# Designing a nanobody against a DUF1990 protein

The target is a DUF1990 domain-containing protein from Planctomycetia.

Target sequence: MLLFRKPTPEKIQRFLAEQAEHPLSYDDVGVTQGVSSSGYVRDHSRVLLGSGMAVFSAAQAALQDWQQFRVGWVEAQPADTPIETGQLIAVVARSMGLWWLNACRIVSVLEEQGSQPKFGFAYGTLPDHIGAGEERFLVEMDEHQQVWYDILAFSRPQHPLVRLGYPWMRIMQKRFGRDSTARMQRLVCDSESQAGR

Starting nanobody, numbered sequentially: QVQLQESGGGLVQAGGSLRLSCAASGTTFGFIAMGWYRQAPGKERELVAGILLSGSTDYADSVKSRFTISRDNAKNTVYLQMNSLKPEDTAVYYCAATGFFGGDGPYWGQGTQVTVSS

The predicted pose of the binder on its target:
């Protein structure tokens, strides 16, 4: 949904309630988990956050608090939405003097414990989104105790009426990948400095 | 290369009407959004009215029922019909347009003065 003014919390709640009754706007649910990606544009960003369990725990907490969205021009709302399959989230972005209000549903949660822990989730688009697809947010620790933040998205144009706006969405998606990874690195760096006193 | 040219501003008595026009040139695909903003001395620029390619409109509360926005997509032109003008409507009125592609806007006109006398 494209708007001239920032949507109010009340407008966002009505929008999410309306969207809750709709199916996902794309067919290949799980495309970020290895389902066929034919016909989708792939976006992938992966950055090193640091090493060790303290870094992993800080990164996991940041994802649970939607901190990866706090980049100044994007918001995830409600900000306290739990990371659970079926939960709805509004992604609100300001670009080029307009506001973009989009609804997504969490379609999967990944959680692994042990020596190489992982925490992540994917959400998929609902109707009235300018594009259609799925985005996965992942923090993981490898065999060398390195902690990574990984964003993987697959998208395609949706409706004929909004198809011309899809190249604009592509640019916002690339910017988000850069700003979100930078945000997560800063958060984890600040947490390490406090812990390593 | 996109240029916005406003016209139709001027001096008018309270209760009067004006029609603003904004013609755009230098685009192949047109605009997903066009609108009017205003800025009075010492105040921030505010949205007056906006119209999407779909025909959906948005108005500032202070101008609802008095102002009407419309667009002619074939001419890449947006209009603001301003009726029942008040001294509080005195401002510089700016046309704005946003294209379909990233980096394609927002574009701004140079502004046209509207002055409403009592």
């Amino acid at each position: 949904m494209l708007l001239f003014r920032k949507p109010t919390p009340e407008k966002i709640q009505r929008f999410l309630a309306e969207q809750a009754e709709h199916p996902l706007s794309y067919d290949d649910v799980g495309v970020t988990q290895g389902v066929s990606s034919s016909g989708y544009v792939r976006d992938h960003s992966r950055v090193l956050l640091g090493s060790g369990m303290a870094v992993f725990s800080a990164a996991q907490a940041a994802l649970q608090d939607w901190q990866q969205f706090r980049v100044g021009w994007v918001e995830a709302q409600p900000a306290d939405t739990p990371i659970e399959t079926g939960q709805l989230i509004a992604v609100v972005a300001r670009s080029m003097g307009l506001w973009w209000l989009n609804a997504c549903r969490i379609v999967s949660v990944l959680e692994e414990q042990g020596s190489q822990p992982k925490f992540g989730f994917a959400y998929g688009t609902l109707p009235d989104h300018i594009g259609a697809g799925e985005e996965r947010f992942l923090v993981e620790m490898d065999e060398h105790q390195q902690v990574w933040y990984d964003i993987l998205a697959f998208s395609r144009p949706q409706h004929p009426l909004v198809r011309l706006g899809y190249p604009w969405m592509r640019i916002m998606q690339k910017r988000f990948g850069r700003d979100s990874t930078a945000r997560m690195q800063r958060l984890v760096c600040d947490s390490e400095s406090q812990a390593g006193r | 290369q996109v240029q916005l040219q406003e016209s139709g501003g001027g001096l008018v008595q309270a209760g009067g009407s004006l029609r603003l026009s904004c013609a755009a040139s230098g685009t192949t695909f047109g605009f997903i959004a066009m609108g009017w903003y205003r800025q009075a001395p010492g105040k921030e620029r505010e949205l007056v009215a906006g119209i999407l390619l779909s025909g959906s409109t948005d108005y500032a509360d202070s101008v609802k029922s008095r102002f009407t926005i419309s667009r002619d997509n074939a001419k890449n032109t947006v209009y603001l019909q301003m009726n029942s003008l008040k001294p509080e409507d005195t401002a510089v009125y700016y046309c704005a347009a946003t294209g379909f592609f990233g980096g394609d806007g927002p574009y701004w006109g140079q502004g046209t003065q509207v002055t409403v006398s009592s």

All structures and binding effects described here are computed predictions, and none has been measured.

## The binder's loops at the target surface

What does Ile32→Arg/Gly105→Tyr do to the starting nanobody?

Prediction: The design scores far below its parent, with no reliable binding pose. In the parent, CDR1's Ile32 rests against target Leu2, and CDR3's Gly105 grazes target Met96. A charge in a greasy spot or a ring replacing glycine could each be responsible.

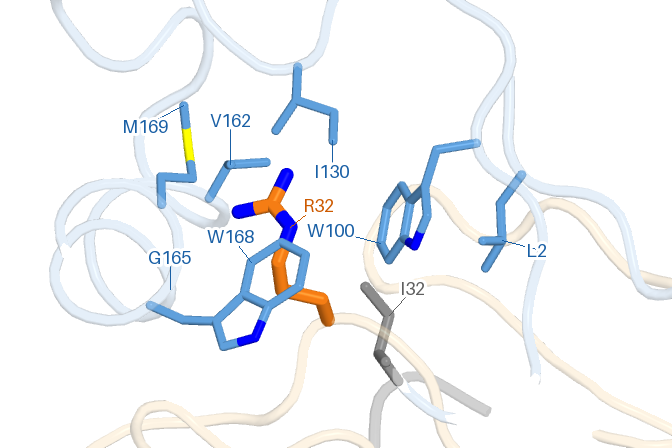
Ile32→Arg near target Leu2, Trp100 and Trp168, with the old side chain gray, the new one orange and target residues blue. Only one of the repeated predictions is pictured each time, with dashes for its possible hydrogen bonds; the text goes by what most predictions agree on, which may be fewer bonds.

How does Ile51→Val/Phe100→Ile fare?

Prediction: It scores level with the parent, which stays. Position 51 in CDR2 only brushes target Phe4 with either side chain. In CDR3, Ile100 loses the contact Phe100 made with target Leu164, suggesting that this contact contributes little here.

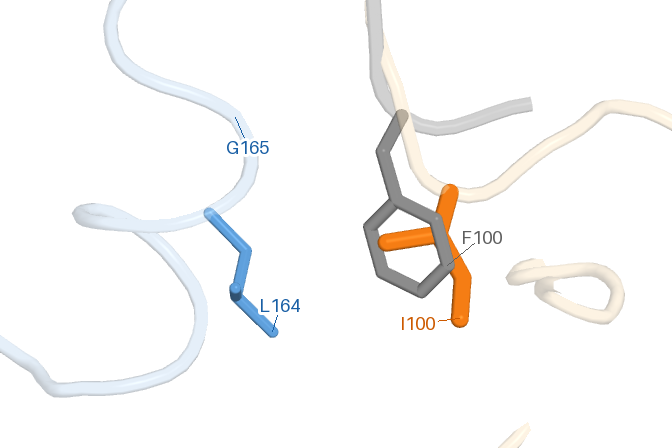
Phe100→Ile beside target Leu164 and Gly165.

What about Tyr59→Ser/Gly102→Phe?

Prediction: The score hardly moves, and the parent is kept. CDR2's Ser59 preserves the hydrogen bond to target Arg5, which uses the binder's backbone. CDR3's Phe102 settles against target Trp168 and Ile171, which glycine only skimmed. However, binder Thr98 loses its hydrogen bond to target Met96 and its packing on Trp168, so gains and losses may cancel.

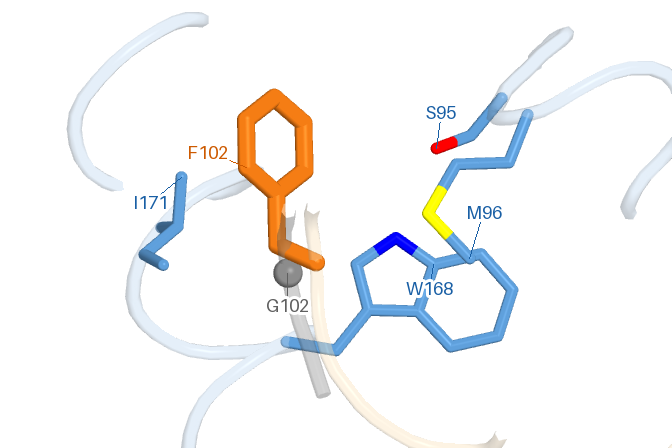
Gly102→Phe near target Met96, Trp168 and Ile171.

## Around the target's Met96 and Phe4

What follows from Thr98→Ser/Gly99→Asn in CDR3?

Prediction: This design scores above the parent and replaces it. Ser98 keeps the hydrogen bond to the target's Met96 backbone but gives up threonine's packing on target Met96, Leu98 and Trp168. Asn99 grazes Met96, where glycine grazed Trp168.

Elsewhere, binder Phe100 leaves target Leu164, and binder Pro106 stops packing on Met96. Binder Ile32 trades target Leu2 for Met96, Leu98 and Trp100. That fuller hydrophobic seat may explain the gain, though neither edit can be credited alone.

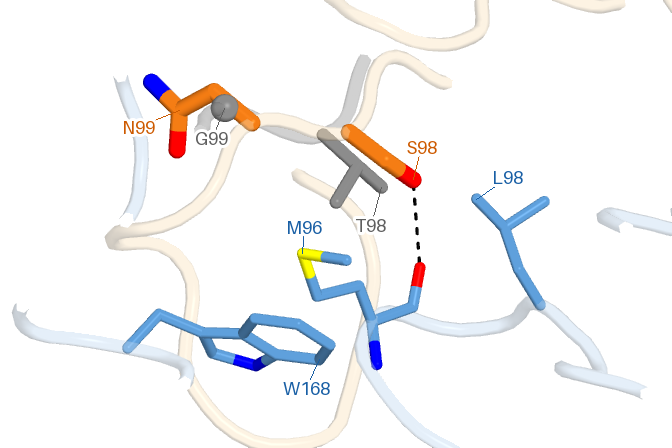
Thr98→Ser/Gly99→Asn beside target Met96, Leu98 and Trp168.

Where does Asp58→Glu/Ser98→Arg land?

Prediction: Far below the new parent. CDR2's Glu58 retains the salt bridge to target Arg5 and the packing on Phe4, adding hydrogen bonds to both backbones. Arg98 still bonds to target Met96 and also leans on target Gly97 and Leu98. Yet binder Ile32 slips off those Met96 and Leu98 side chains and returns to target Leu2. The long, charged arginine may unsettle this hydrophobic patch, though the contacts do not fully explain the drop.

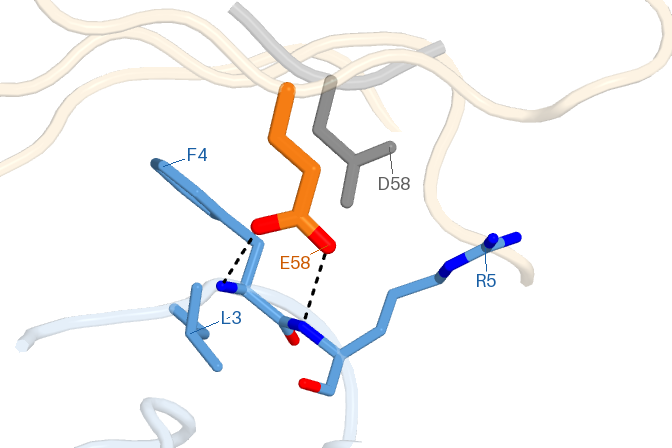
Asp58→Glu beside target Leu3, Phe4 and Arg5.

Does Leu52→Ile/Ser98→Asn change the picture?

Prediction: The design scores about even with the parent and is not adopted. CDR2's Ile52 covers target Leu2 and Phe4 as leucine did. Asn98 keeps the bond to the target's Met96 backbone and adds packing on target Leu98, while binder Ile32 exchanges that leucine for Leu2. A compact, neutral polar residue seems acceptable at binder position 98.

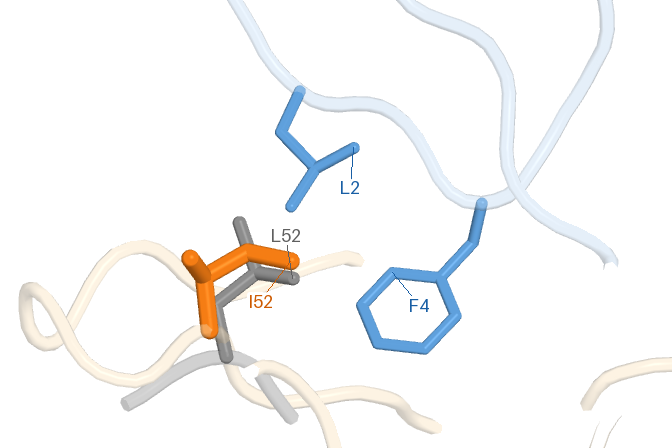
Leu52→Ile against target Leu2 and Phe4.

What happens with Gly50→Asp/Ser98→Lys?

Prediction: The score falls far below the parent's, and the binder finds no convincing placement. CDR2's Gly50 lay just beside target Phe4, so aspartate could push a charge against that ring. Lys98 replaces the small hydrogen-bonding partner of target Met96 with a long cation, echoing the arginine design. Either edit could be to blame.

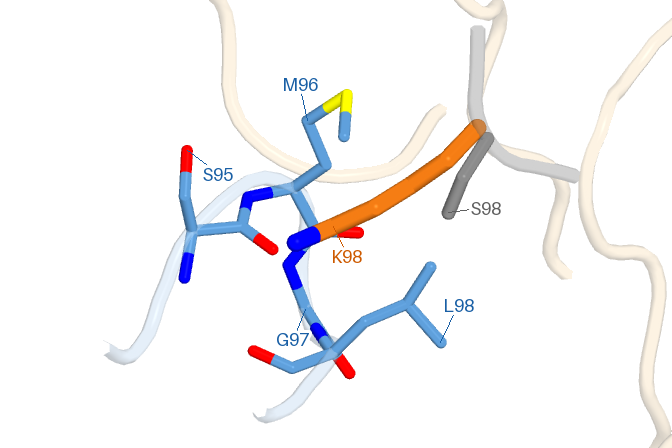
Ser98→Lys laid onto the parent's pose, near target Ser95, Met96, Gly97 and Leu98.

## The target's Leu164 helix and Arg5 loop

What comes of Gly30→Pro/Gly102→Ser?

Prediction: It scores above the parent and is carried forward. Neither glycine had a lasting target contact. Now CDR1's Pro30 nestles against target Leu164, and Ser102 lightly touches target Met96. Binder Gly103 gains a backbone-to-backbone hydrogen bond with Met96, while binder Phe100 leaves target Val162. Replacing flexible glycines may also steady the loops.

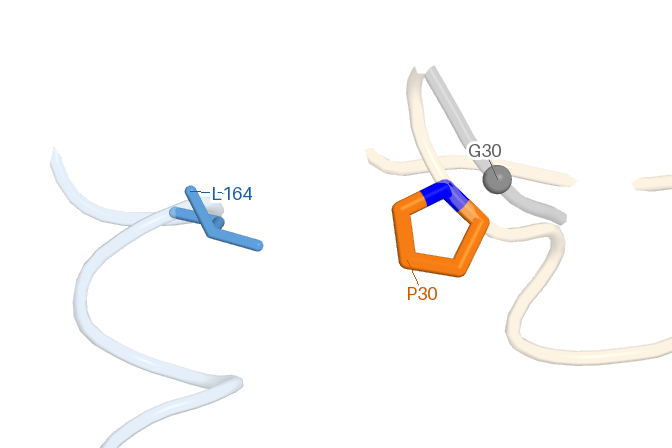
Gly30→Pro beside target Leu164.

How does Ile51→Leu/Tyr59→Lys compare?

Prediction: The two score alike, so the parent remains. Leu51 skims target Phe4 just as isoleucine did. Lys59 loses the backbone hydrogen bond and only brushes target Arg5. Neither side chain appears central to the interface.

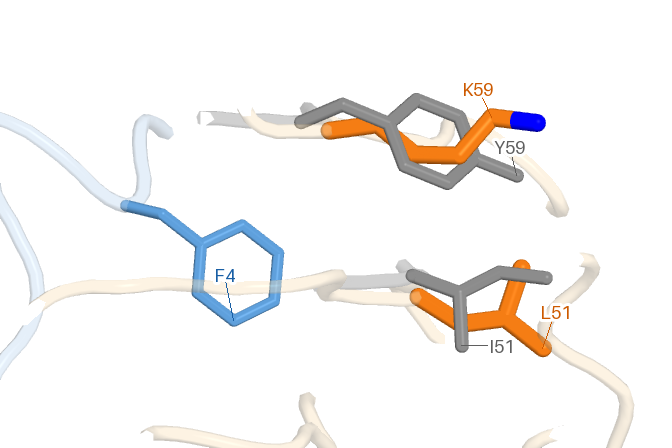
Ile51→Leu/Tyr59→Lys, with target Phe4.

And Tyr59→Lys/Phe100→Leu?

Prediction: This pairing scores below the parent. Lys59 keeps its backbone bond to target Arg5 this time. Binder Phe100 now spans target Met96, Gly165 and Trp168, but leucine holds only Trp168, and binder Ile32 loses target Trp100. Since Lys59 was tolerated in the previous design, losing the ring is the likelier cause. Isoleucine passed at position 100 earlier, but in a parent whose phenylalanine packed only on target Leu164.

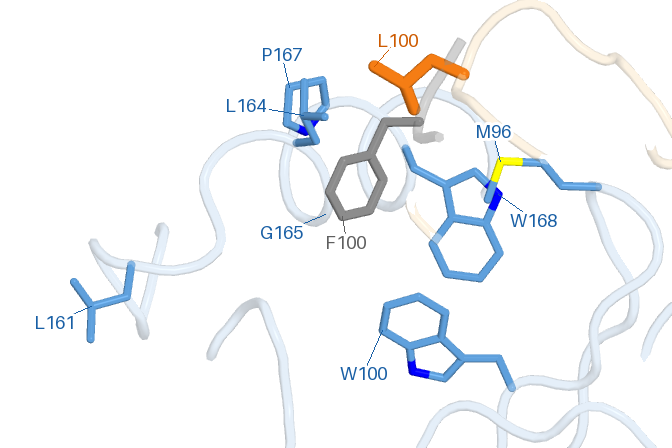
Phe100→Leu among target Met96, Gly165 and Trp168.

## The target's Leu2 and Phe4

What is the effect of Leu52→Ile/Asp58→Trp?

Prediction: The design scores far below the parent and has no dependable pose. Ile52 preserved the packing on target Leu2 and Phe4 in an earlier design, so suspicion falls on Trp58. It cannot form aspartate's salt bridge with target Arg5, and its bulk may crowd Phe4.

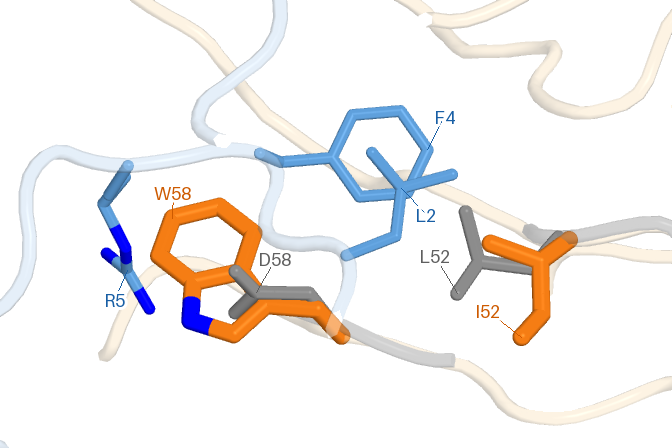
Leu52→Ile/Asp58→Trp laid onto the parent's pose, near target Leu2, Phe4 and Arg5.

How about Ala33→Trp/Leu52→Thr?

Prediction: Its score sits far below the parent's, without a well-defined complex. CDR1's Ala33 fits against target Phe4 and Leu98, probably leaving little room for tryptophan. Threonine also offers less hydrophobic surface than Leu52 presented to target Leu2 and Phe4.

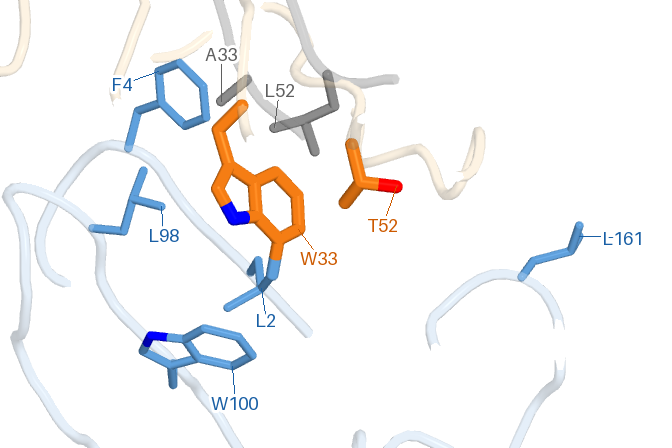
Ala33→Trp/Leu52→Thr near target Leu2, Phe4 and Leu98.

## CDR3 and its neighbors

Where does Phe100→Glu/Pro106→Asp leave the design?

Prediction: It scores far below the parent, and its placement is uncertain. Glutamate removes the ring that lay across target Met96, Gly165 and Trp168, while aspartate replaces a proline that skimmed target Met96 and Gly97. Two negative charges probably suit this largely nonpolar surface poorly.

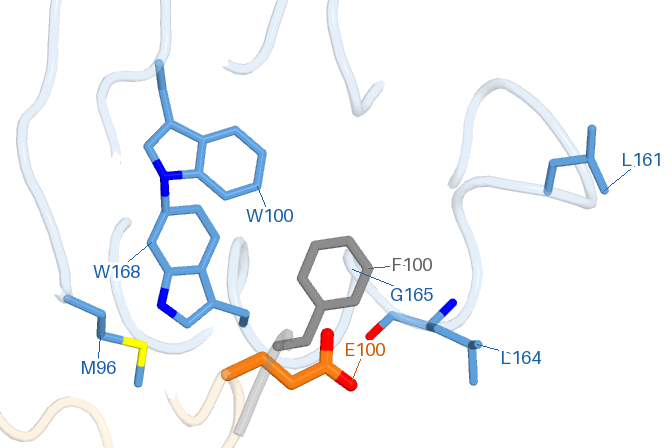
Phe100→Glu near target Met96, Gly165 and Trp168.

What does Ala33→Tyr/Phe101→Trp bring?

Prediction: A score far below the parent's, again with no trustworthy pose. CDR3's Phe101 had no persistent target contact to lose, whereas Ala33 sat against target Phe4 and Leu98. Both designs with a large ring at position 33 fare badly, which suggests crowding, although each carries a second edit.

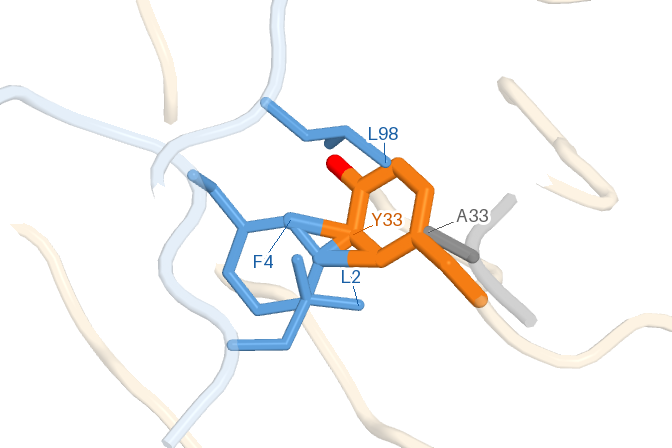
Ala33→Tyr beside target Leu2, Phe4 and Leu98.

How does Gly103→Asn/Gly105→His turn out?

Prediction: The design scores below the parent. Asn103 maintains the backbone bond with target Met96, and His105 adds only a glancing contact with target Arg94 to glycine's light touch on Met96 and Gly97. Between them, binder Asp104 loses its backbone bond to Met96. The glycines may let this stretch adopt the shape that pairs with the target loop.

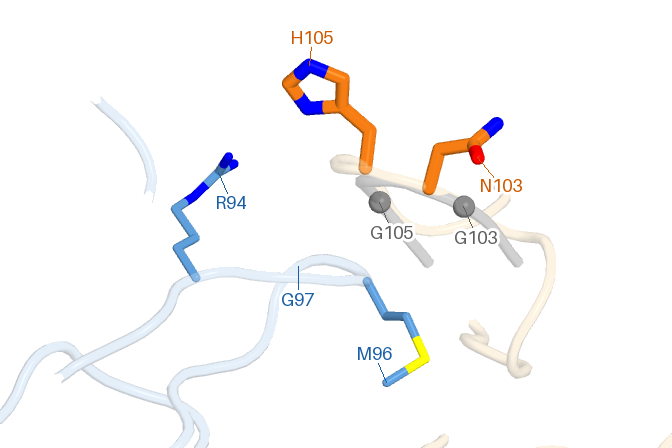
Gly103→Asn/Gly105→His along target Arg94, Met96 and Gly97.

What results from Pro30→Ser/Pro106→Tyr?

Prediction: It scores on a par with the parent, which is retained. Tyr106 packs against target Gly97 and hydrogen-bonds to its backbone, where proline made only light contact. Meanwhile, Ser30 loses target Leu164, and binder Ile32 loses target Leu98 and Trp100. The new contacts may offset these losses.

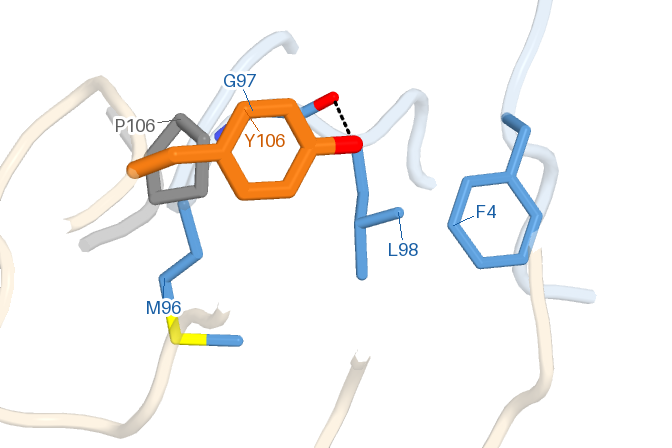
Pro106→Tyr near target Phe4, Met96, Gly97 and Leu98.

## What this target wants

The best design carries Gly30→Pro/Thr98→Ser/Gly99→Asn/Gly102→Ser. It scores far above the starting nanobody, and its predicted interface is moderately confident.

Final sequence: QVQLQESGGGLVQAGGSLRLSCAASGTTFPFIAMGWYRQAPGKERELVAGILLSGSTDYADSVKSRFTISRDNAKNTVYLQMNSLKPEDTAVYYCAASNFFSGDGPYWGQGTQVTVSS

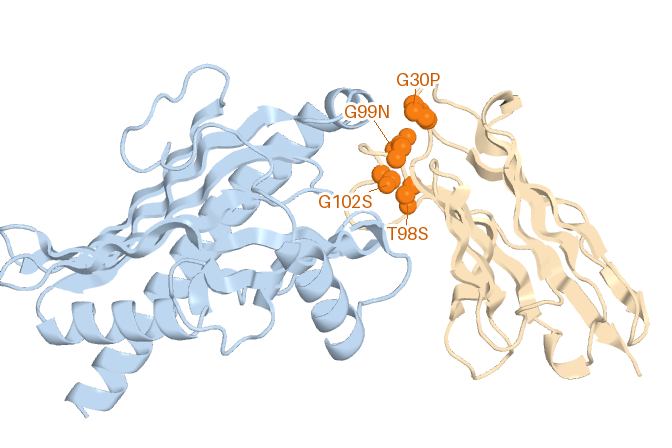
The whole final complex, with the target pale blue, the binder pale orange and side chains that differ from the start as orange spheres.

The predictions favor close hydrophobic packing. Binder Ile32 sits on target Met96, Leu98 and Trp100, with a small Ala33 against target Phe4 and Leu98. Leucine or isoleucine at binder position 52 covers target Leu2 and Phe4, and framework Leu47 meets target Phe4 and Arg5. Along the target's helical surface, binder Pro30 meets Leu164, binder Leu53 meets Leu161, and the ring of binder Phe100 reaches from Met96 to Gly165 and Trp168.

Polar contacts complete the modelled interface. A compact serine or asparagine at binder position 98 bonds to the target's Met96 backbone, as do the backbones of binder Gly103 and Asp104. Binder Asp58 and Asp104 form salt bridges with target Arg5 and Arg175, respectively. Binder positions 51 and 59 appear more forgiving.

Because the edits came in pairs, the cautions are inferences. The predictions favor keeping the glycines at binder positions 103 and 105, avoiding large rings at 33 and 58, and keeping charge away from 32, 50, 98 and 100.